User: Which surface does this 91-residue minibinder cover on its target, a bacterial DUF433 domain-containing protein?

Target: MPARLLYNGSNEDPMPHWQPAAYKEYQWIVADPQLLGGKLAIRGTRLAVSLILECLAGGMTLDDIDQSFDCDFPRQALPEVLKVASEFTDSFHVAA

Starting binder: SKRAENYLRLLRRHFTDEQIEMIFTDLSPEEQAKTIFLMGHLVGLYALAEEAARDGDEEVVRAGRELRRKPERIERALARIVRRWLRRAQQ

The predicted pose of the binder on its target:
């Protein structure tokens, strides 16, 4: 078996030189001053959680977002995005 | 627009059309802004859960369904607060 065929998993998507700081214990949510000014973002992308929510509220799908921003949104991140976004909504002074 | 349709669908779960009109005519600008902001976030949260159910593997779908309870609680709390604002506005 040619080494190149086994090597195909070397991937054209190397890890970034720098790793943004994780937000709390989340695997997929990062918050780093050098990334989007410290906004909560999805690891492996430059997409803010707030941007995702705005796009979805406007009727876009995740496929639309991937096409519009030329990205590959990691679907495994969705539970954490939903959880963290719900927590920030709680803090918006809903009390009368 | 699609955004407006999504907002109305969510509001109609809790309010009559007359009450919805009152939200946008009788509440203070601050109360209207808070309502609009929270509605947009709730629509986004629900849309996110639906995307998980459509495109995720079984683990993502299951987690998304469990996490829908949080937006549902926020929605009920928002509805209670808006009802309180409407009662005050009618005094």
């Amino acid at each position: 078996m040619p080494a190149r065929l086994l090597y195909n998993g070397s991937n054209e998507d190397p890890m970034p030189h720098w790793q943004p700081a994780a937000y709390k214990e989340y695997q997929w949510i990062v918050a780093d001053p050098q990334l989007l000014g410290g906004k909560l973002a999805i690891r492996g992308t430059r997409l803010a959680v707030s941007l995702i929510l705005e796009c979805l509220a406007g009727g876009m799908t995740l496929d639309d977002i991937d096409q519009s921003f030329d990205c590959d949104f990691p679907r495994q991140a969705l539970p954490e995005v939903l959880k963290v976004a719900s927590e920030f909504t709680d803090s918006f002074h809903v009390a009368a | 627009s699609k955004r407006a349709e999504n907002y109305l669908r969510l509001l109609r779960r809790h309010f009559t059309d007359e009450q919805i009109e009152m939200i946008f005519t009788d509440l203070s600008p601050e109360e209207q802004a808070k309502t609009i902001f929270l509605m947009g976030h709730l629509v986004g949260l629900y849309a996110l859960a639906e995307e998980a159910a459509r495109d995720g593997d079984e683990e993502v779908v299951r987690a998304g369904r469990e996490l829908r309870r949080k937006p549902e609680r926020i929605e009920r709390a928002l509805a209670r607060i808006v009802r309180r604002w409407l009662r005050r506005a009618q005094q």

Expert: Its third and fourth helices cover a largely hydrophobic helical surface and the loop at the target's C-terminus. All structures and binding outcomes here are computed, not measured. Each design is compared with its parent, the best design so far.

User: Does A to F at position 52 increase binding, decrease it or leave it unchanged?

Expert: Predicted binding decreases sharply. The binder's A52, in helix 3, rests against target L78, while the variant has no reliable pose. The ring may need more room than this spot offers. The start remains the parent.

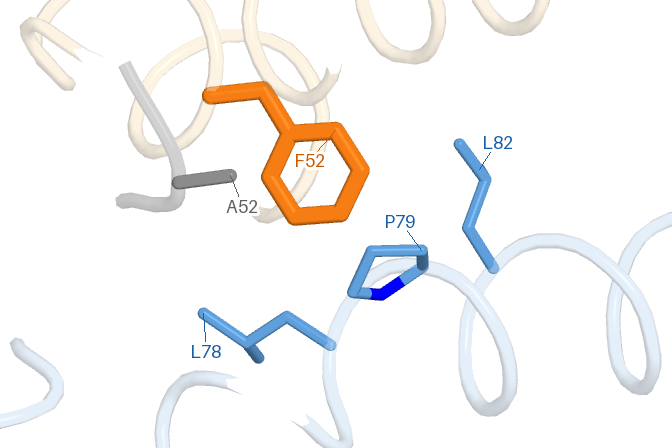
A to F at position 52, with the old side chain gray, the new one orange and target L78, P79 and L82 blue. The close-ups each come from a single predicted structure, whose polar contacts are dashed; the text follows the consensus of the predictions, so the two can differ.

User: Would substituting L to A at position 45 improve our hit?

Expert: No, it is a large predicted setback and is dropped. In helix 3, L45 lies against target L82, A85 and S86. With alanine, no convincing complex forms, suggesting that this parent depends on that hydrophobic packing.

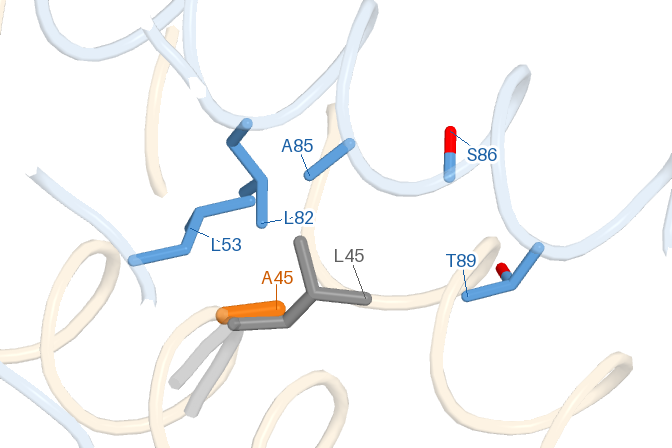
L to A at position 45, beside target L82, A85 and S86.

User: How does E to D at position 51 look for binding?

Expert: Poor: modelled binding deteriorates greatly, so glutamate stays. From helix 3, E51 touches target T61 and L62 and hydrogen-bonds to the latter's backbone. Aspartate leaves the pose uncertain. It keeps the charge but is one carbon shorter, so reach may matter.

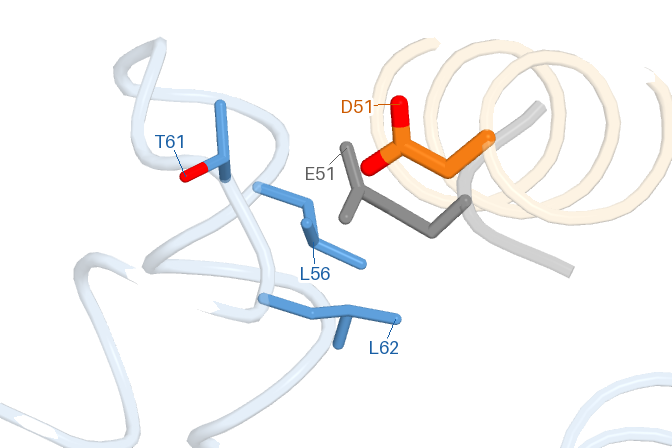
E to D at position 51, beside target T61 and L62.

User: Would E to M there bind any differently from the parent?

Expert: Essentially no differently, by prediction, and the parent stands. Methionine loses the hydrogen bond but still meets target T61 and L62 and adds L56. Together with the aspartate result, this suggests that length matters more than charge.

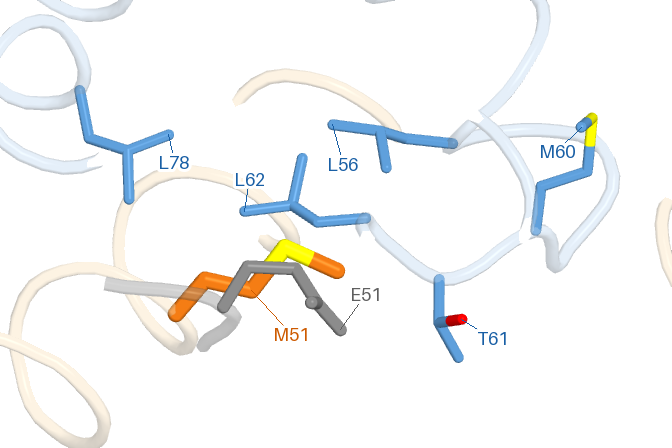
E to M at position 51, beside target L56, T61 and L62.

User: Classify the effect of L to F at position 48.

Expert: Computed binding is greatly decreased, so leucine stays. This helix 3 residue nestles among target L56, L78, V81 and L82. Phenylalanine yields no dependable pose, perhaps because its rigid ring fits the pocket poorly.

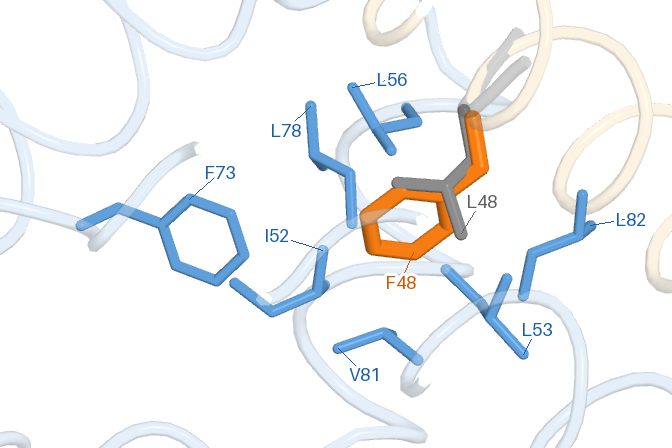
L to F at position 48, among target L56, L78, V81 and L82.

User: Would I to M at position 81 be an improvement?

Expert: Yes, a predicted improvement, and this design becomes the parent. In helix 4, I81 touches target V94, whereas methionine makes no consistent contact in this model. The binder's E51 also loses its hydrogen bond. These contacts do not explain the gain.

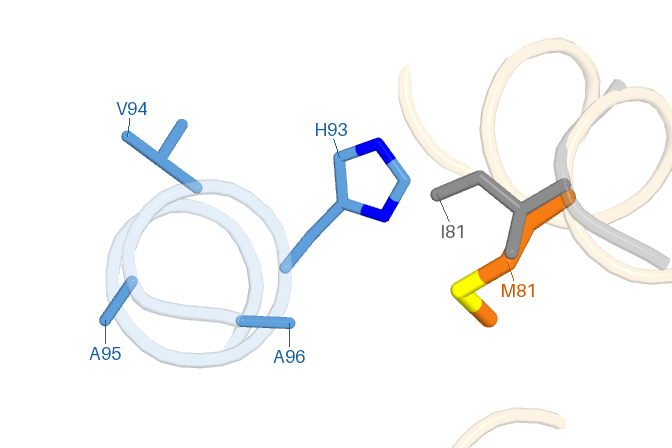
I to M at position 81, near target H93 through A96.

User: How does L to F at position 48 look on this parent?

Expert: Poor again, with far weaker binding expected, and it is discarded. Leucine contacts target L56, V81 and L82, while the variant cannot be placed reliably. The pocket's apparent dislike of a ring persists.

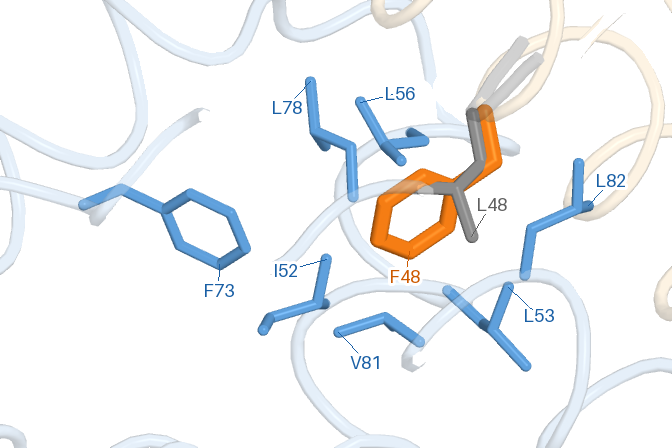
L to F at position 48, among target L56, V81 and L82.

User: Would A to K at position 77 change binding?

Expert: Yes, predicted binding is stronger, and lysine is carried forward. Alanine in helix 4 has no stable partner, but lysine reaches target D90 to form a salt bridge. That charge pairing plausibly helps, as may new contacts from binder K34 and L45 to target V94 and T89, respectively.

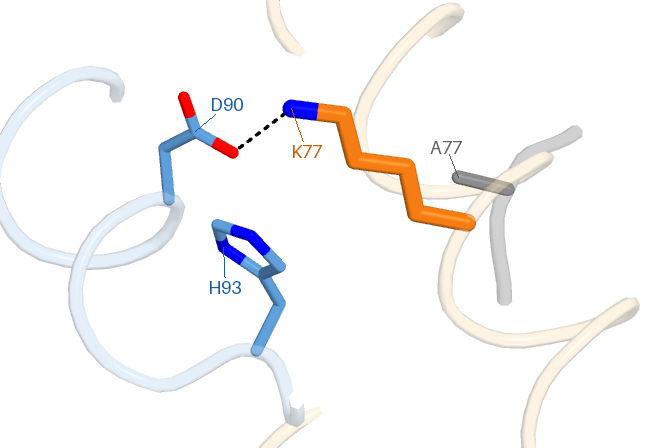
A to K at position 77, near target D90 and H93.

User: How would you classify D to S at position 55?

Expert: Modelled binding increases, and serine joins the parent. Aspartate in helix 3 only grazes target R75 by now, whereas serine sits against it, and binder E51 gains contact with target L78. A small polar group may fit better than a poorly engaged charge.

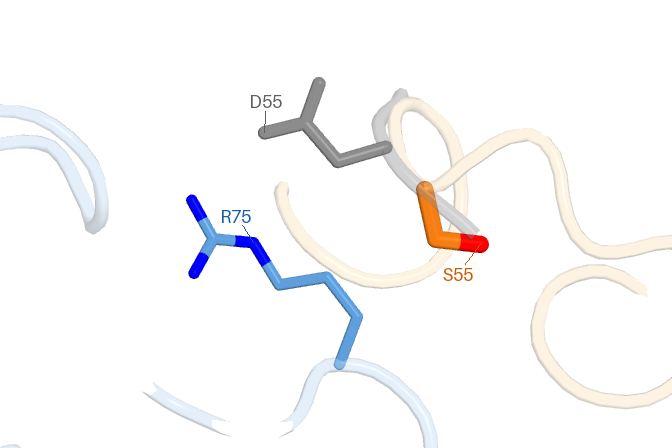
D to S at position 55, beside target R75.

User: Would our hit improve with L to A at position 45, V to A at 60 and I to L at 74?

Expert: No, the predicted change is lateral, and the parent stays. Position 45 goes from contacting target L53, L82, A85, S86 and T89 to just brushing L53. In helix 4, position 60 keeps target P79 but loses L78, while position 74 keeps target T89 and trades D90 for V94. New contacts, including binder H41 with target F92, may compensate. The need for leucine at 45 apparently depends on its surroundings.

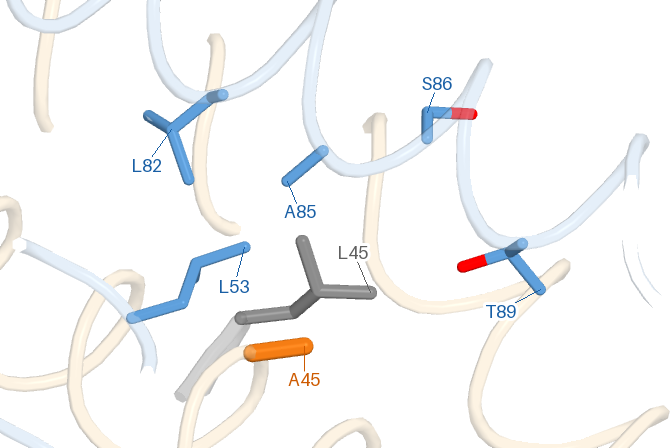
L to A at position 45, near target L53, L82, A85, S86 and T89.

User: How do A to V at position 47, V to W at 60 and I to N at 74 look together?

Expert: Poor: computed binding falls steeply, and none is kept. In the parent, A47 meets target L56, V60 meets target L78 and P79, and I74 meets target T89 and D90. The variant has no trustworthy pose. Tryptophan might crowd the interface, or asparagine sacrifice nonpolar packing, but no single substitution can be blamed.

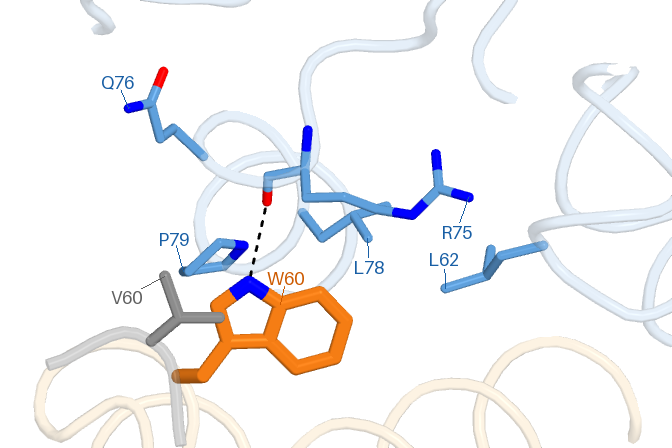
V to W at position 60, near target L78 and P79.

User: Would R to T at position 3, N to Q at 6 and L to W at 48 bind any differently?

Expert: Yes, much more weakly by prediction, so the parent stands. In binder helix 1, R3 touches target G58 and N6 hydrogen-bonds to the backbone of target A57, while L48 sits among target L53, L56, V81 and L82. The variant's placement is unresolved. An oversized ring at 48 would fit the phenylalanine results, though the other substitutions may contribute.

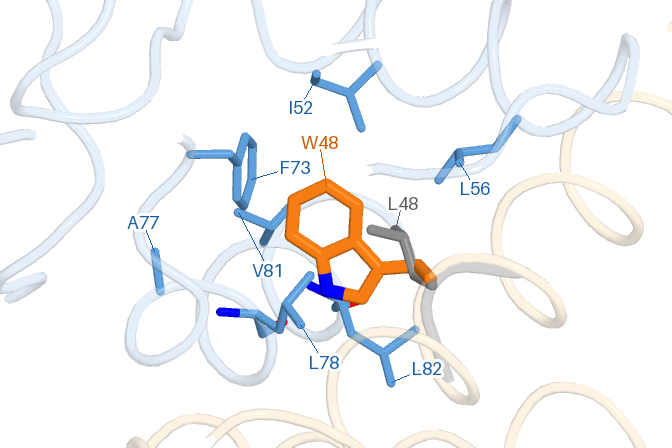
L to W at position 48, laid onto the earlier design's pose, among target L56, V81 and L82.

User: Classify L to A at position 45, V to A at 60 and P to A at 71 together.

Expert: Predicted binding increases, and all three are carried forward. A45 again gives up leucine's broad packing and only skims target L53. A60 retains valine's contacts with target L78 and P79. Position 71 shifts from glancing contact with target L82 and S86 to glancing contact with T89. Binder H41, A52 and E59 gain target F92, L82 and P79, respectively, although some other contacts disappear. Replacing the rigid proline may let the helices settle differently, but that substitution is not tested alone.

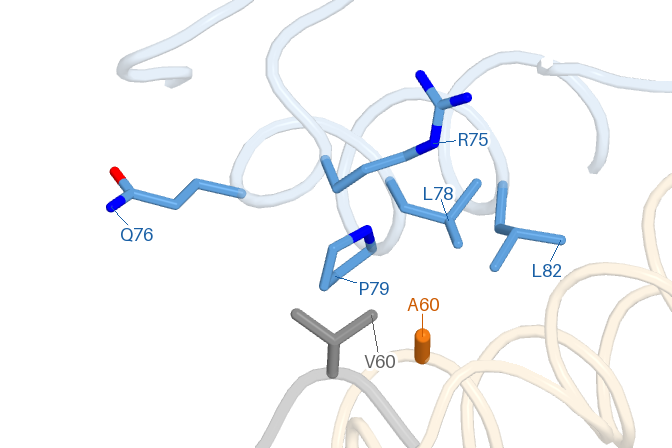
V to A at position 60, near target L78, P79 and L82.

User: Would switching to L to Q at position 38, A to G at 45 and E to R at 59 improve our hit?

Expert: No, it is a major modelled setback and is not adopted. Position 38, in helix 3, keeps target F92 but loses V94. Glycine grazes target L53 as alanine does, but may loosen the helix. Arginine keeps target P79 but forfeits glutamate's salt bridge to K83. Binder K34 and H41 also lose hydrogen bonds to the target. Any of these could contribute.

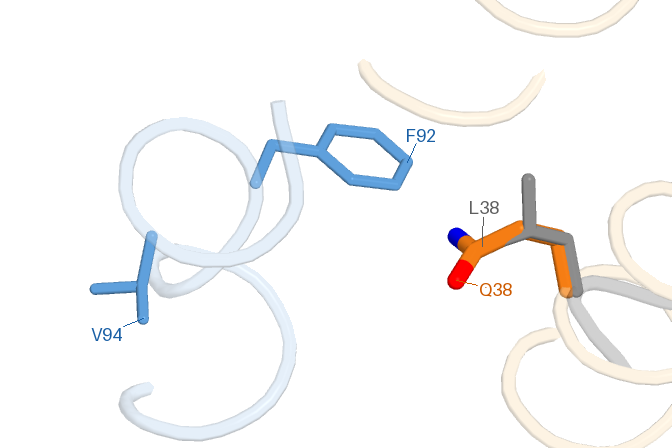
L to Q at position 38, beside target F92 and V94.

User: How does A to K at position 47 look?

Expert: Unremarkable, with expected binding unchanged, so alanine stays. Both residues touch target L56 from helix 3. Lysine's hydrocarbon stem may supply that contact while its charge faces solvent.

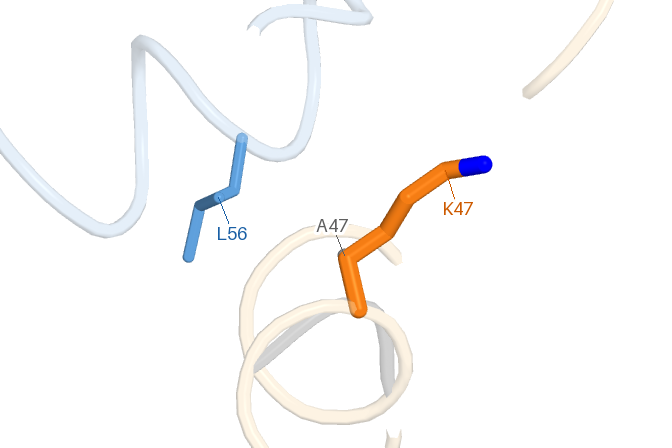
A to K at position 47, beside target L56.

User: Would R to E at position 3 make any difference to binding?

Expert: Essentially none is predicted, and the parent is retained. Glutamate keeps the contact with target G58 but loses arginine's hydrogen bond to the backbone of target E54. Neither that bond nor the positive charge seems essential.

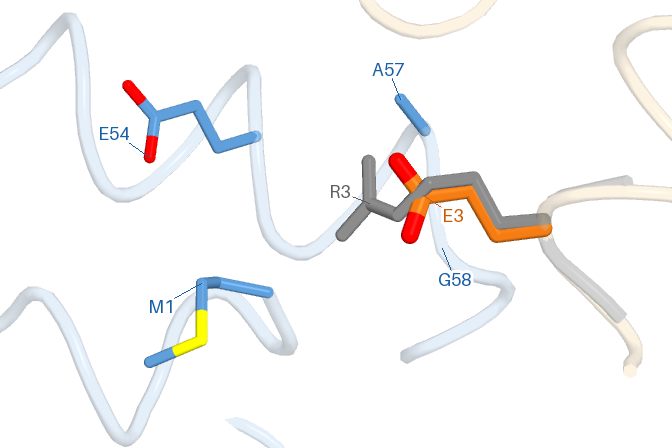
R to E at position 3, near target E54 and G58.

User: Which design is best overall, and what does this target want?

Expert: The best carries A45, S55, A60, A71, K77 and M81, and is predicted to bind far better than the start.

Its sequence: SKRAENYLRLLRRHFTDEQIEMIFTDLSPEEQAKTIFLMGHLVGAYALAEEAARSGDEEAVRAGRELRRKAERIERKLARMVRRWLRRAQQ

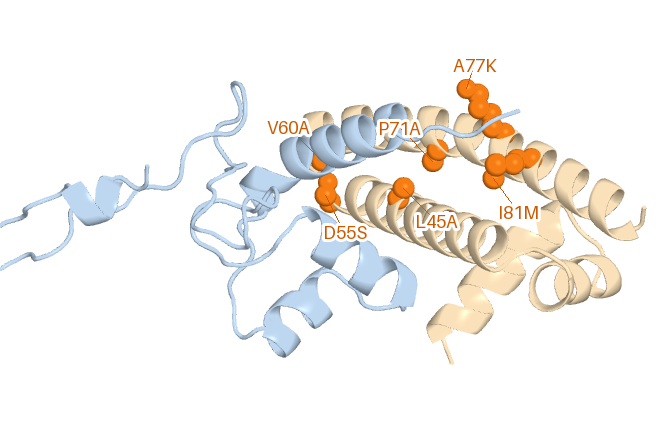
The whole final complex, with the target pale blue, the binder pale orange and side chains that differ from the start as orange spheres.

The predictions favor well-fitted nonpolar side chains over the target's helices: leucine at binder position 48, in the pocket of target L53, L56, V81 and L82, and a small residue at 52. Alanines at 45, 60 and 71 are favored as a set. Position 51 appears to need a long side chain that reaches target L62.

In the final model, binder F37, L38, I74 and M81 cover target F92 and V94, while binder E59 and K70 pair with the opposite charges of target K83 and D90. Serine at 55 and lysine at 77 are also favored, although that lysine ends up against target V94, so its earlier salt bridge may not be the whole explanation. Positions 3 and 47 tolerate a change of charge.

The predictions argue against aromatic rings at 48 or 52, aspartate at 51, and trimming position 45 alone in the starting design. Tryptophan at 60, glycine at 45, arginine at 59 and polar residues at 38 or 74 are suspect, but the evidence against them comes only from combined substitutions.